The target was an NADPH-dependent FMN reductase-like domain-containing protein from Sphingomonadales.

Target sequence: MTVIALSARRRSLASFENAYAVAIQLRENTGVDQFVVRTDNPIQPFRVSRCRPHHPESLLALVA

Starting nanobody, numbered sequentially rather than by an antibody scheme: QVQLVESGGGLAKPGGSLRLSCVATGTLLSSSIAGWYRQAPGKDRELVAEIRKKNSTNYADSVKGRFTISRDDAKNAVYLQMSDLKSEDTAVYYCNILESPSKSKPRVYFFYWGQGTRVTVSS

Backbone model:
Amino acid sequence: MTVIALSARRRSLASFENAYAVAIQLRENTGVDQFVVRTDNPIQPFRVSRCRPHHPESLLALVA
Amino acid sequence: QVQLVESGGGLAKPGGSLRLSCVATGTLLSSSIAGWYRQAPGKDRELVAEIRKKNSTNYADSVKGRFTISRDDAKNAVYLQMSDLKSEDTAVYYCNILESPSKSKPRVYFFYWGQGTRVTVSS
């Protein structure tokens, strides 16, 4: 339980770092701005999208 | 750690004025893009105004000519001067900052939000 809780916390932090890295790679490969967005899904708490999110309060980063 | 503190909200009458303030710590507003968003009950948060490094500004159509965004680098603050207030301006107003820690391309902007300040316009 404690190990799982610490892993989840680190995965959440690492997931943002992974999403951030993915956004940079996608921006470089496609030439299109990328948004890093927080989701309500605890399994996938961050996502990368070329579209501005409908709810701007979920926007965490823009790679341009 | 970037922190944003909004103030200046409150109750106003139609046609009145308010000045919102957002003071930042942990970053320099002069090197950031700053803005104000608002969220009325039951509605999505929407952009109201933003200001960039060279004082380039952008406003929502609904507030053009009535609201003015400005920046005070010495106080590390951004302001929203609200004039000719209307009932549809009633909302929680949130300060927003886009900060880019690197000049390398692609450029990355991080978004930071304040906790909000409530503006109520009623007769």
């Amino acid at each position: 339980m404690t190990v799982i809780a610490l892993s989840a916390r680190r995965r959440s932090l690492a997931s943002f770092e992974n999403a951030y890295a993915v956004a940079i790679q996608l921006r470089e490969n496609t030439g299109v701005d990328q948004f890093v967005v927080r989701t309500d899904n605890p399994i996938q708490p961050f996502r990368v999208s070329r579209c501005r999110p409908h709810h701007p309060e979920s926007l965490l980063a823009l790679v341009a | 750690q970037v922190q944003l503190v909004e103030s200046g909200g409150g109750l106003a009458k139609p046609g009145g004025s308010l000045r919102l303030s957002c003071v930042a710590t942990g970053t320099l507003l002069s090197s950031s893009i700053a803005g104000w968003y608002r969220q009325a009950p039951g509605k999505d948060r929407e952009l109201v105004a933003e200001i960039r490094k060279k004082n380039s500004t952008n406003y929502a159509d609904s507030v053009k000519g009535r609201f003015t965004i400005s920046r005070d680098d010495a106080k590390n603050a951004v302001y929203l001067q609200m004039s000719d207030l209307k009932s549809e301006d009633t909302a929680v107003y949130y300060c927003n900052i886009l900060e880019s820690p690197s000049k390398s391309k692609p450029r990355v902007y991080f978004f930071y939000w304040g906790q909000g300040t409530r503006v109520t316009v009623s007769s």

All structures and binding effects here are computed estimates that only experiments could confirm.

The first variant carried P106L in the binder's CDR3 and was predicted to be damaging. Pro106 had rested against the target's Ile24, Arg27, Glu28 and Val63, whereas leucine left the complex without a reliable model. Proline is compact and restricts the backbone, and either property may have mattered. The starting design remained the incumbent, the best so far.

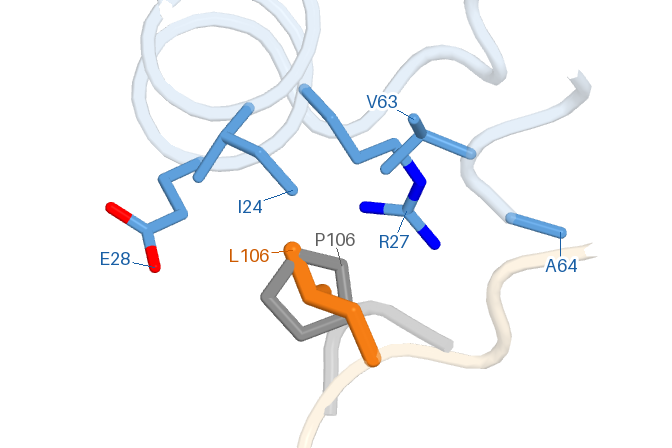
P106L is shown with the old side chain in gray, the new one in orange, and target residues Ile24, Arg27, Glu28, Val63 and Ala64 in blue. The close-ups each come from a single predicted structure, whose polar contacts are dashed; the text goes by what most predictions agree on, which may be fewer bonds.

Combining P106E with Y109F was computed to be strongly unfavorable. The binder's Tyr109 had lain against target Leu62 and shared a backbone hydrogen bond with it. Phenylalanine could in principle keep both interactions, but no dependable pose emerged, and the two substitutions could not be judged separately.

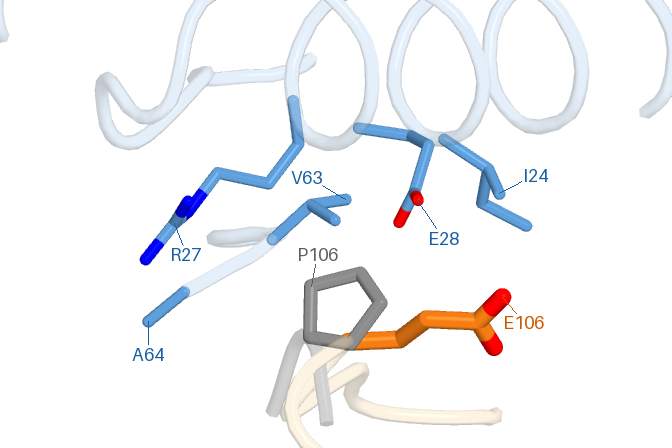
P106E is shown near target Ile24, Arg27, Glu28 and Val63.

The CDR1 substitution I33V was predicted to be advantageous, and this variant became the incumbent. Neither side chain touched the target consistently, and the binder's Pro106 lost its contact with target Glu28, so the contacts did not explain the gain.

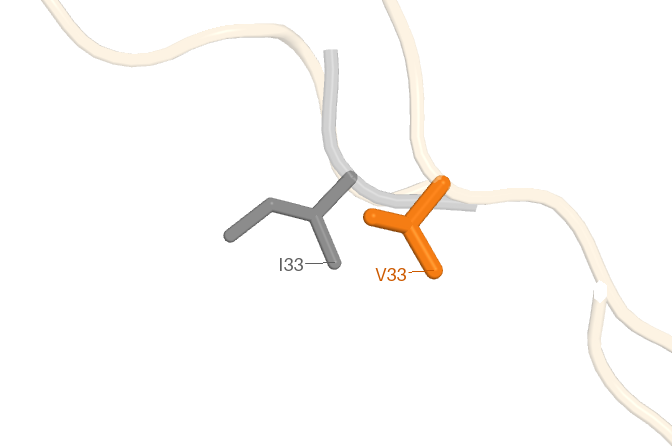
I33V is shown with no target residue close enough to draw.

For V108Y, in CDR3, the predicted effect was strongly negative. Valine had nestled against the target's Tyr20, on a helix, and Val63, on a strand. The tyrosine variant could not be placed with confidence, perhaps because a ring was too bulky for that space.

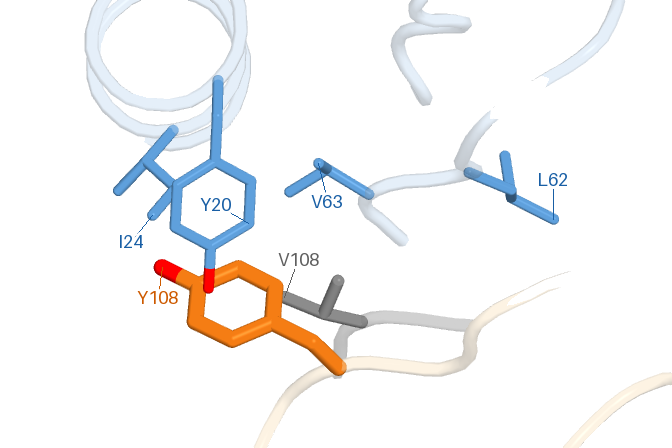
V108Y is laid onto the earlier pose beside target Tyr20, Ile24, Leu62 and Val63.

K54S, in CDR2, was predicted to be tolerated, with essentially no change, and was not carried forward. Neither lysine nor serine made steady contact with the target, consistent with a position outside the interface.

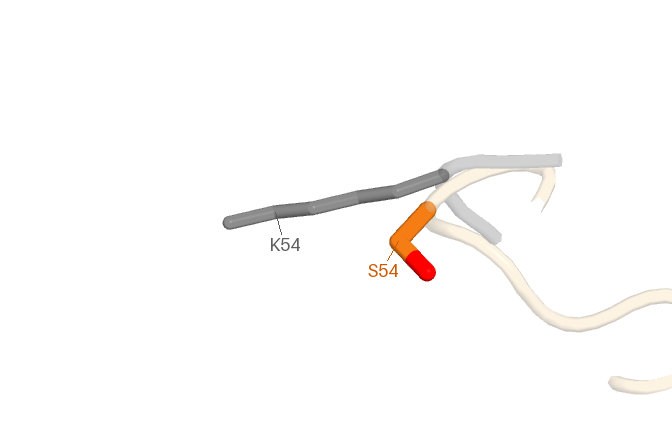
K54S is shown with no target residue within drawing range.

The CDR3 substitution F111S was computed to be highly unfavorable. Phe111 had covered the target's Leu59, Leu60 and Ala61 while forming a backbone hydrogen bond with Leu60. Small, polar serine offers little to such a hydrophobic patch, which probably explains why no credible pose remained.

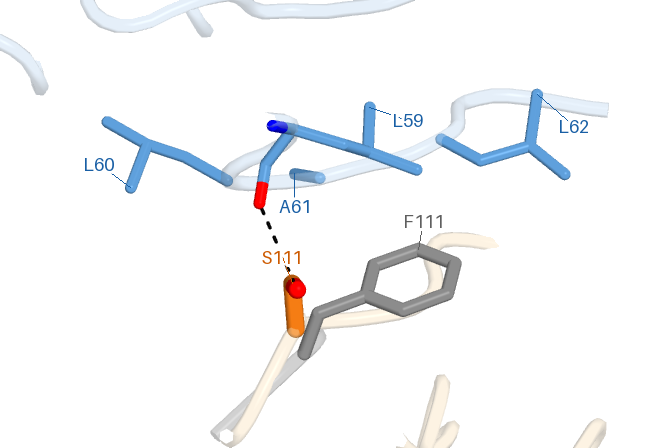
F111S is shown with target Leu59, Leu60, Ala61 and Leu62.

At the same position, F111I was predicted to be severely damaging. Isoleucine is hydrophobic, yet the contacts with target Leu59 through Ala61 again gave way to an uncertain pose. This suggested that the site needed the reach or flat face of the ring as well as a nonpolar surface.

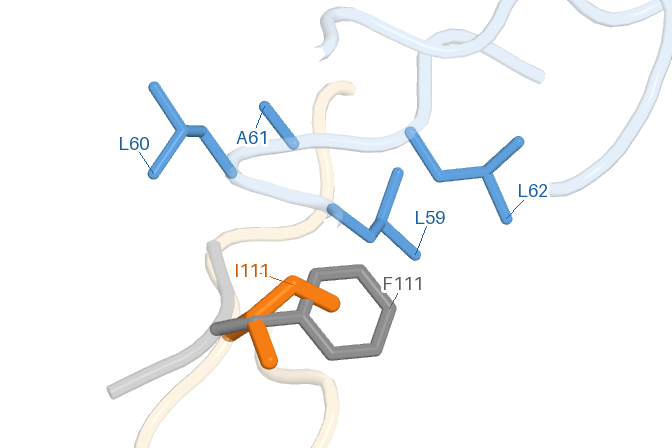
F111I is shown beside target Leu59 through Leu62.

Next came V108F, whose predicted effect was strongly negative. Valine's fit against target Tyr20 and Val63 was replaced by no reliable arrangement. Since phenylalanine lacks tyrosine's hydroxyl, bulk was the likelier problem with both aromatic substitutions.

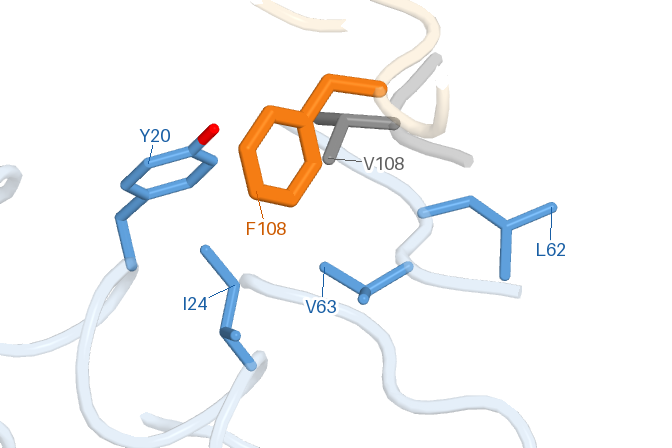
V108F is overlaid on the earlier pose with target Tyr20, Ile24, Leu62 and Val63.

A variant pairing P106S with Y109E was computed to be very unfavorable. In the incumbent, Pro106 met target Ile24 and Val63, and Tyr109 met target Leu62. The variant had no trustworthy pose. Both substitutions put polar groups where nonpolar partners had been contacted, so either could have been responsible.

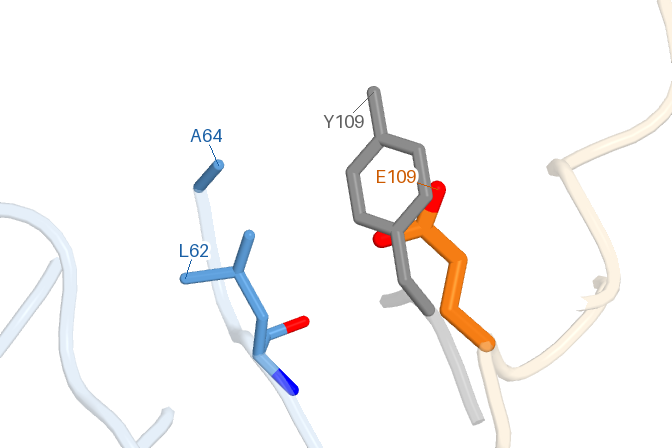
Y109E is laid onto the earlier pose near target Leu62 and Ala64.

Together, P106F and F110Y were predicted to be severely damaging. Phe106 reached target Arg27 and Glu28 in addition to Ile24 and Val63, while Tyr110 kept target Phe16 and Tyr20 but lost Ala61. Elsewhere, binder Lys105 gained a salt bridge to target Glu28, binder Gln39 met target His55, and binder Trp113 hydrogen-bonded to the backbone of target Leu59. However, the framework's Tyr37 and Trp113 lost target Pro56, and its Arg45 lost target Glu57. Those losses may have outweighed the new contacts, though neither substitution could be singled out.

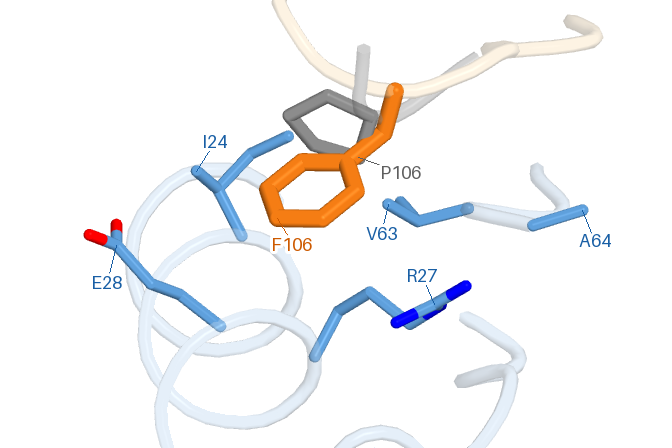
P106F is shown with target Ile24, Arg27, Glu28 and Val63.

P106K with Y109F had a strongly negative predicted effect. The incumbent's contacts from these positions to target Ile24, Val63 and Leu62 had no dependable counterpart in the variant. Losing proline was a plausible cause, given P106L, but Y109F was never tried alone.

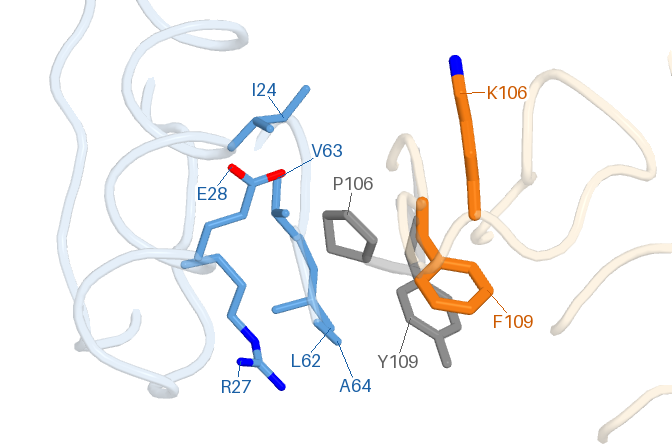
Y109F and P106K are shown among target Ile24, Arg27, Glu28, Leu62 and Val63.

The pair T57E and F110L was computed to be favorable, and both joined I33V in the new incumbent. Binder position 57, in CDR2, made no steady target contact before or after. Phe110 had pressed against target Phe16, Tyr20 and Ala61, whereas Leu110 only grazed Phe16, Leu60 and Ala61. Meanwhile, the binder's Pro106 regained target Arg27 and Glu28. A smaller side chain may have let the loop settle differently, but the gain could not be assigned to either substitution.

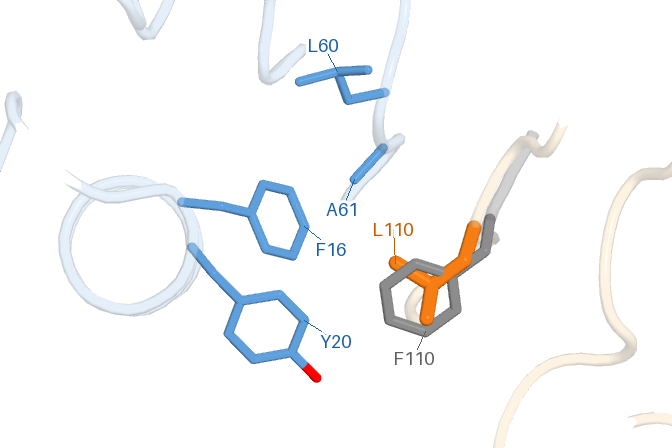
F110L is shown with target Phe16, Tyr20, Leu60 and Ala61.

Introducing P106M and V108L was predicted to be highly damaging. The pose shifted: Met106 traded proline's packing for a backbone hydrogen bond to target Tyr20, and Leu108 met target Phe16 and Tyr20, where valine had met Tyr20, Ile24 and Val63. The binder's Tyr37 and Asp44 found new contacts among target Arg52, His54 and His55, but its Tyr37, Arg45 and Tyr109 stopped packing against target Pro56, Glu57 and Leu62, respectively. The longer side chains may have pushed the binder out of its earlier fit.

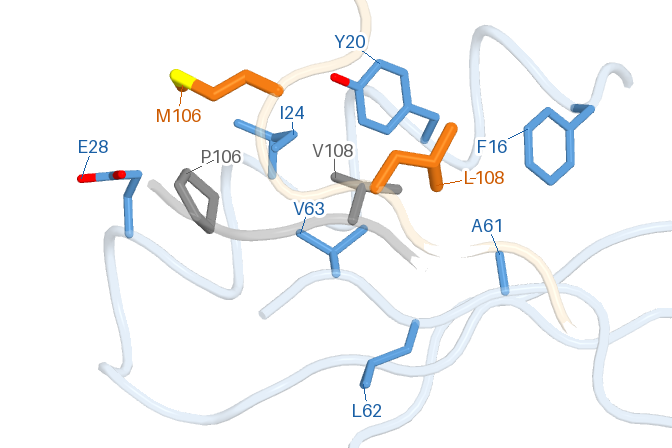
V108L and P106M are shown near target Phe16, Tyr20, Ile24, Glu28 and Val63.

For V108I combined with L110Y, the predicted effect was strongly negative. Val108 had sat among target Tyr20, Ile24 and Val63, with Leu110 lightly touching the neighboring surface, and the variant could not be positioned reliably. Both substitutions added bulk, so crowding was possible at either site.

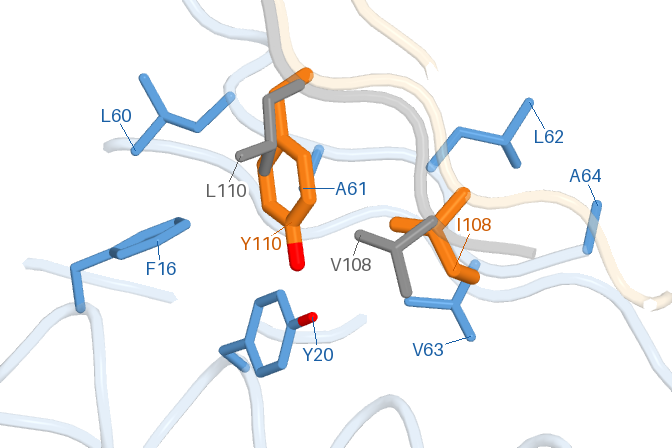
V108I and L110Y are laid onto the earlier pose beside target Phe16, Tyr20 and Leu60 through Ala64.

K103V, in CDR3, was computed to be unfavorable. Neither residue contacted the target steadily, but the binder's Pro106 lost target Ile24 and Arg27, hinting at an indirect effect on loop shape.

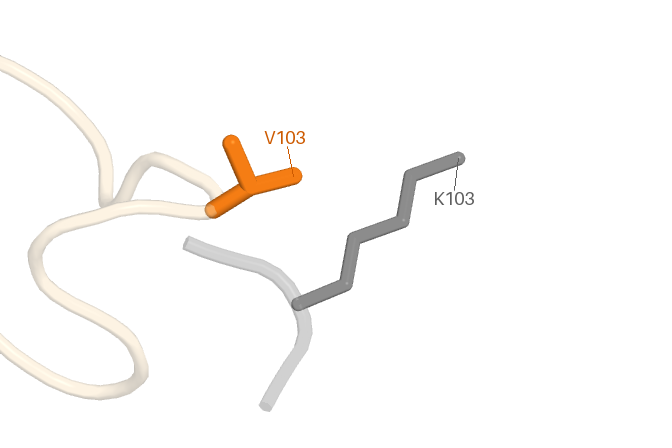
K103V is shown with the old binder laid onto the new pose and no target residue near enough to draw.

S100L, also in CDR3, was predicted to be advantageous and was carried into the incumbent. Position 100 had no lasting target contact with either side chain. Binder Asp44 lost its hydrogen bond to target His54, and binder Pro106 lost target Arg27 and Glu28, so the contacts left the improvement unexplained.

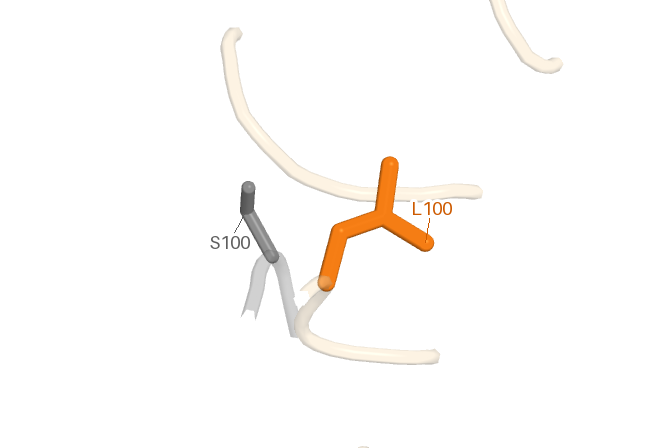
S100L is shown with no target residue close enough to include.

The substitution F111M was computed to be strongly unfavorable. Phenylalanine had still lain across target Leu59, Leu60 and Ala61, and methionine gave no convincing pose. A flexible hydrophobic chain apparently could not replace the ring any more than serine or isoleucine could.

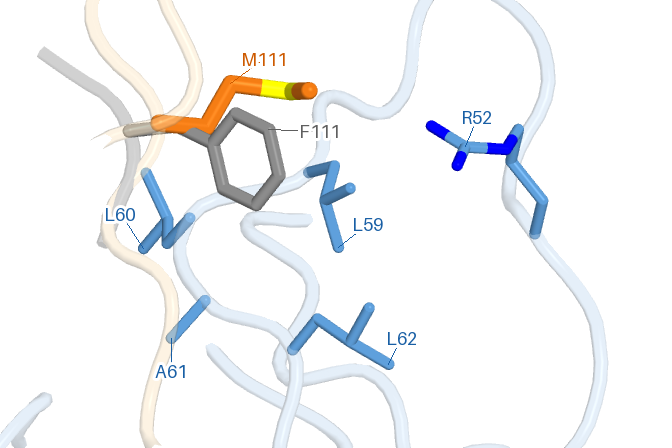
F111M is shown with target Arg52 and Leu59 through Leu62.

The best design overall carried I33V, T57E, S100L and F110L. Their combined predicted effect relative to the start was strongly positive, and the interface was modelled with moderate confidence.

Final sequence: QVQLVESGGGLAKPGGSLRLSCVATGTLLSSSVAGWYRQAPGKDRELVAEIRKKNSENYADSVKGRFTISRDDAKNAVYLQMSDLKSEDTAVYYCNILELPSKSKPRVYLFYWGQGTRVTVSS

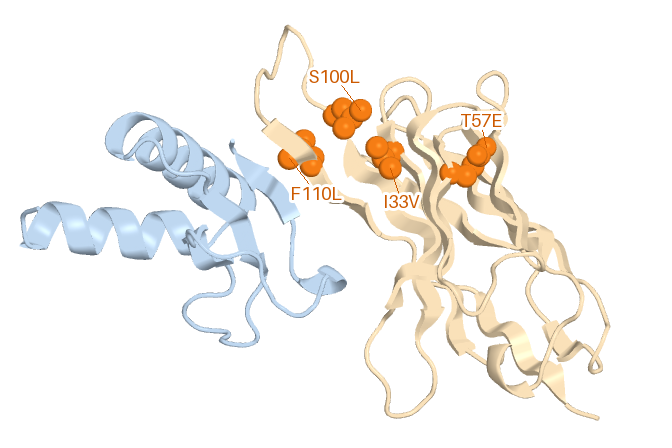
The final complex is shown with the target in pale blue, the binder in pale orange, and side chains that differ from the start as orange spheres.

Against this target, the predictions favored a CDR3 that paired with the target's terminal strand, through backbone hydrogen bonds from binder Arg107, Tyr109 and Phe111 to target Ala64, Leu62 and Leu60, respectively. The framework's Tyr37, Arg45 and Trp113 added packing against target Pro56 and Glu57. These three were never varied, nor was binder Arg107, which ended close to the like charge of target Arg27.

Among binder side chains, the predictions favored phenylalanine's ring at 111 for the hydrophobic strand, a small nonpolar valine at 108 against target Tyr20, and proline at 106, possibly for loop shape, since its packing did not persist in the final model. Tyrosine at 109 and leucine at 110 were preferred only on the evidence of paired substitutions. The changes to avoid were removing the ring at 111, enlarging 108 and replacing Pro106. Every predicted gain left those three residues intact and included a substitution at a position without steady target contact.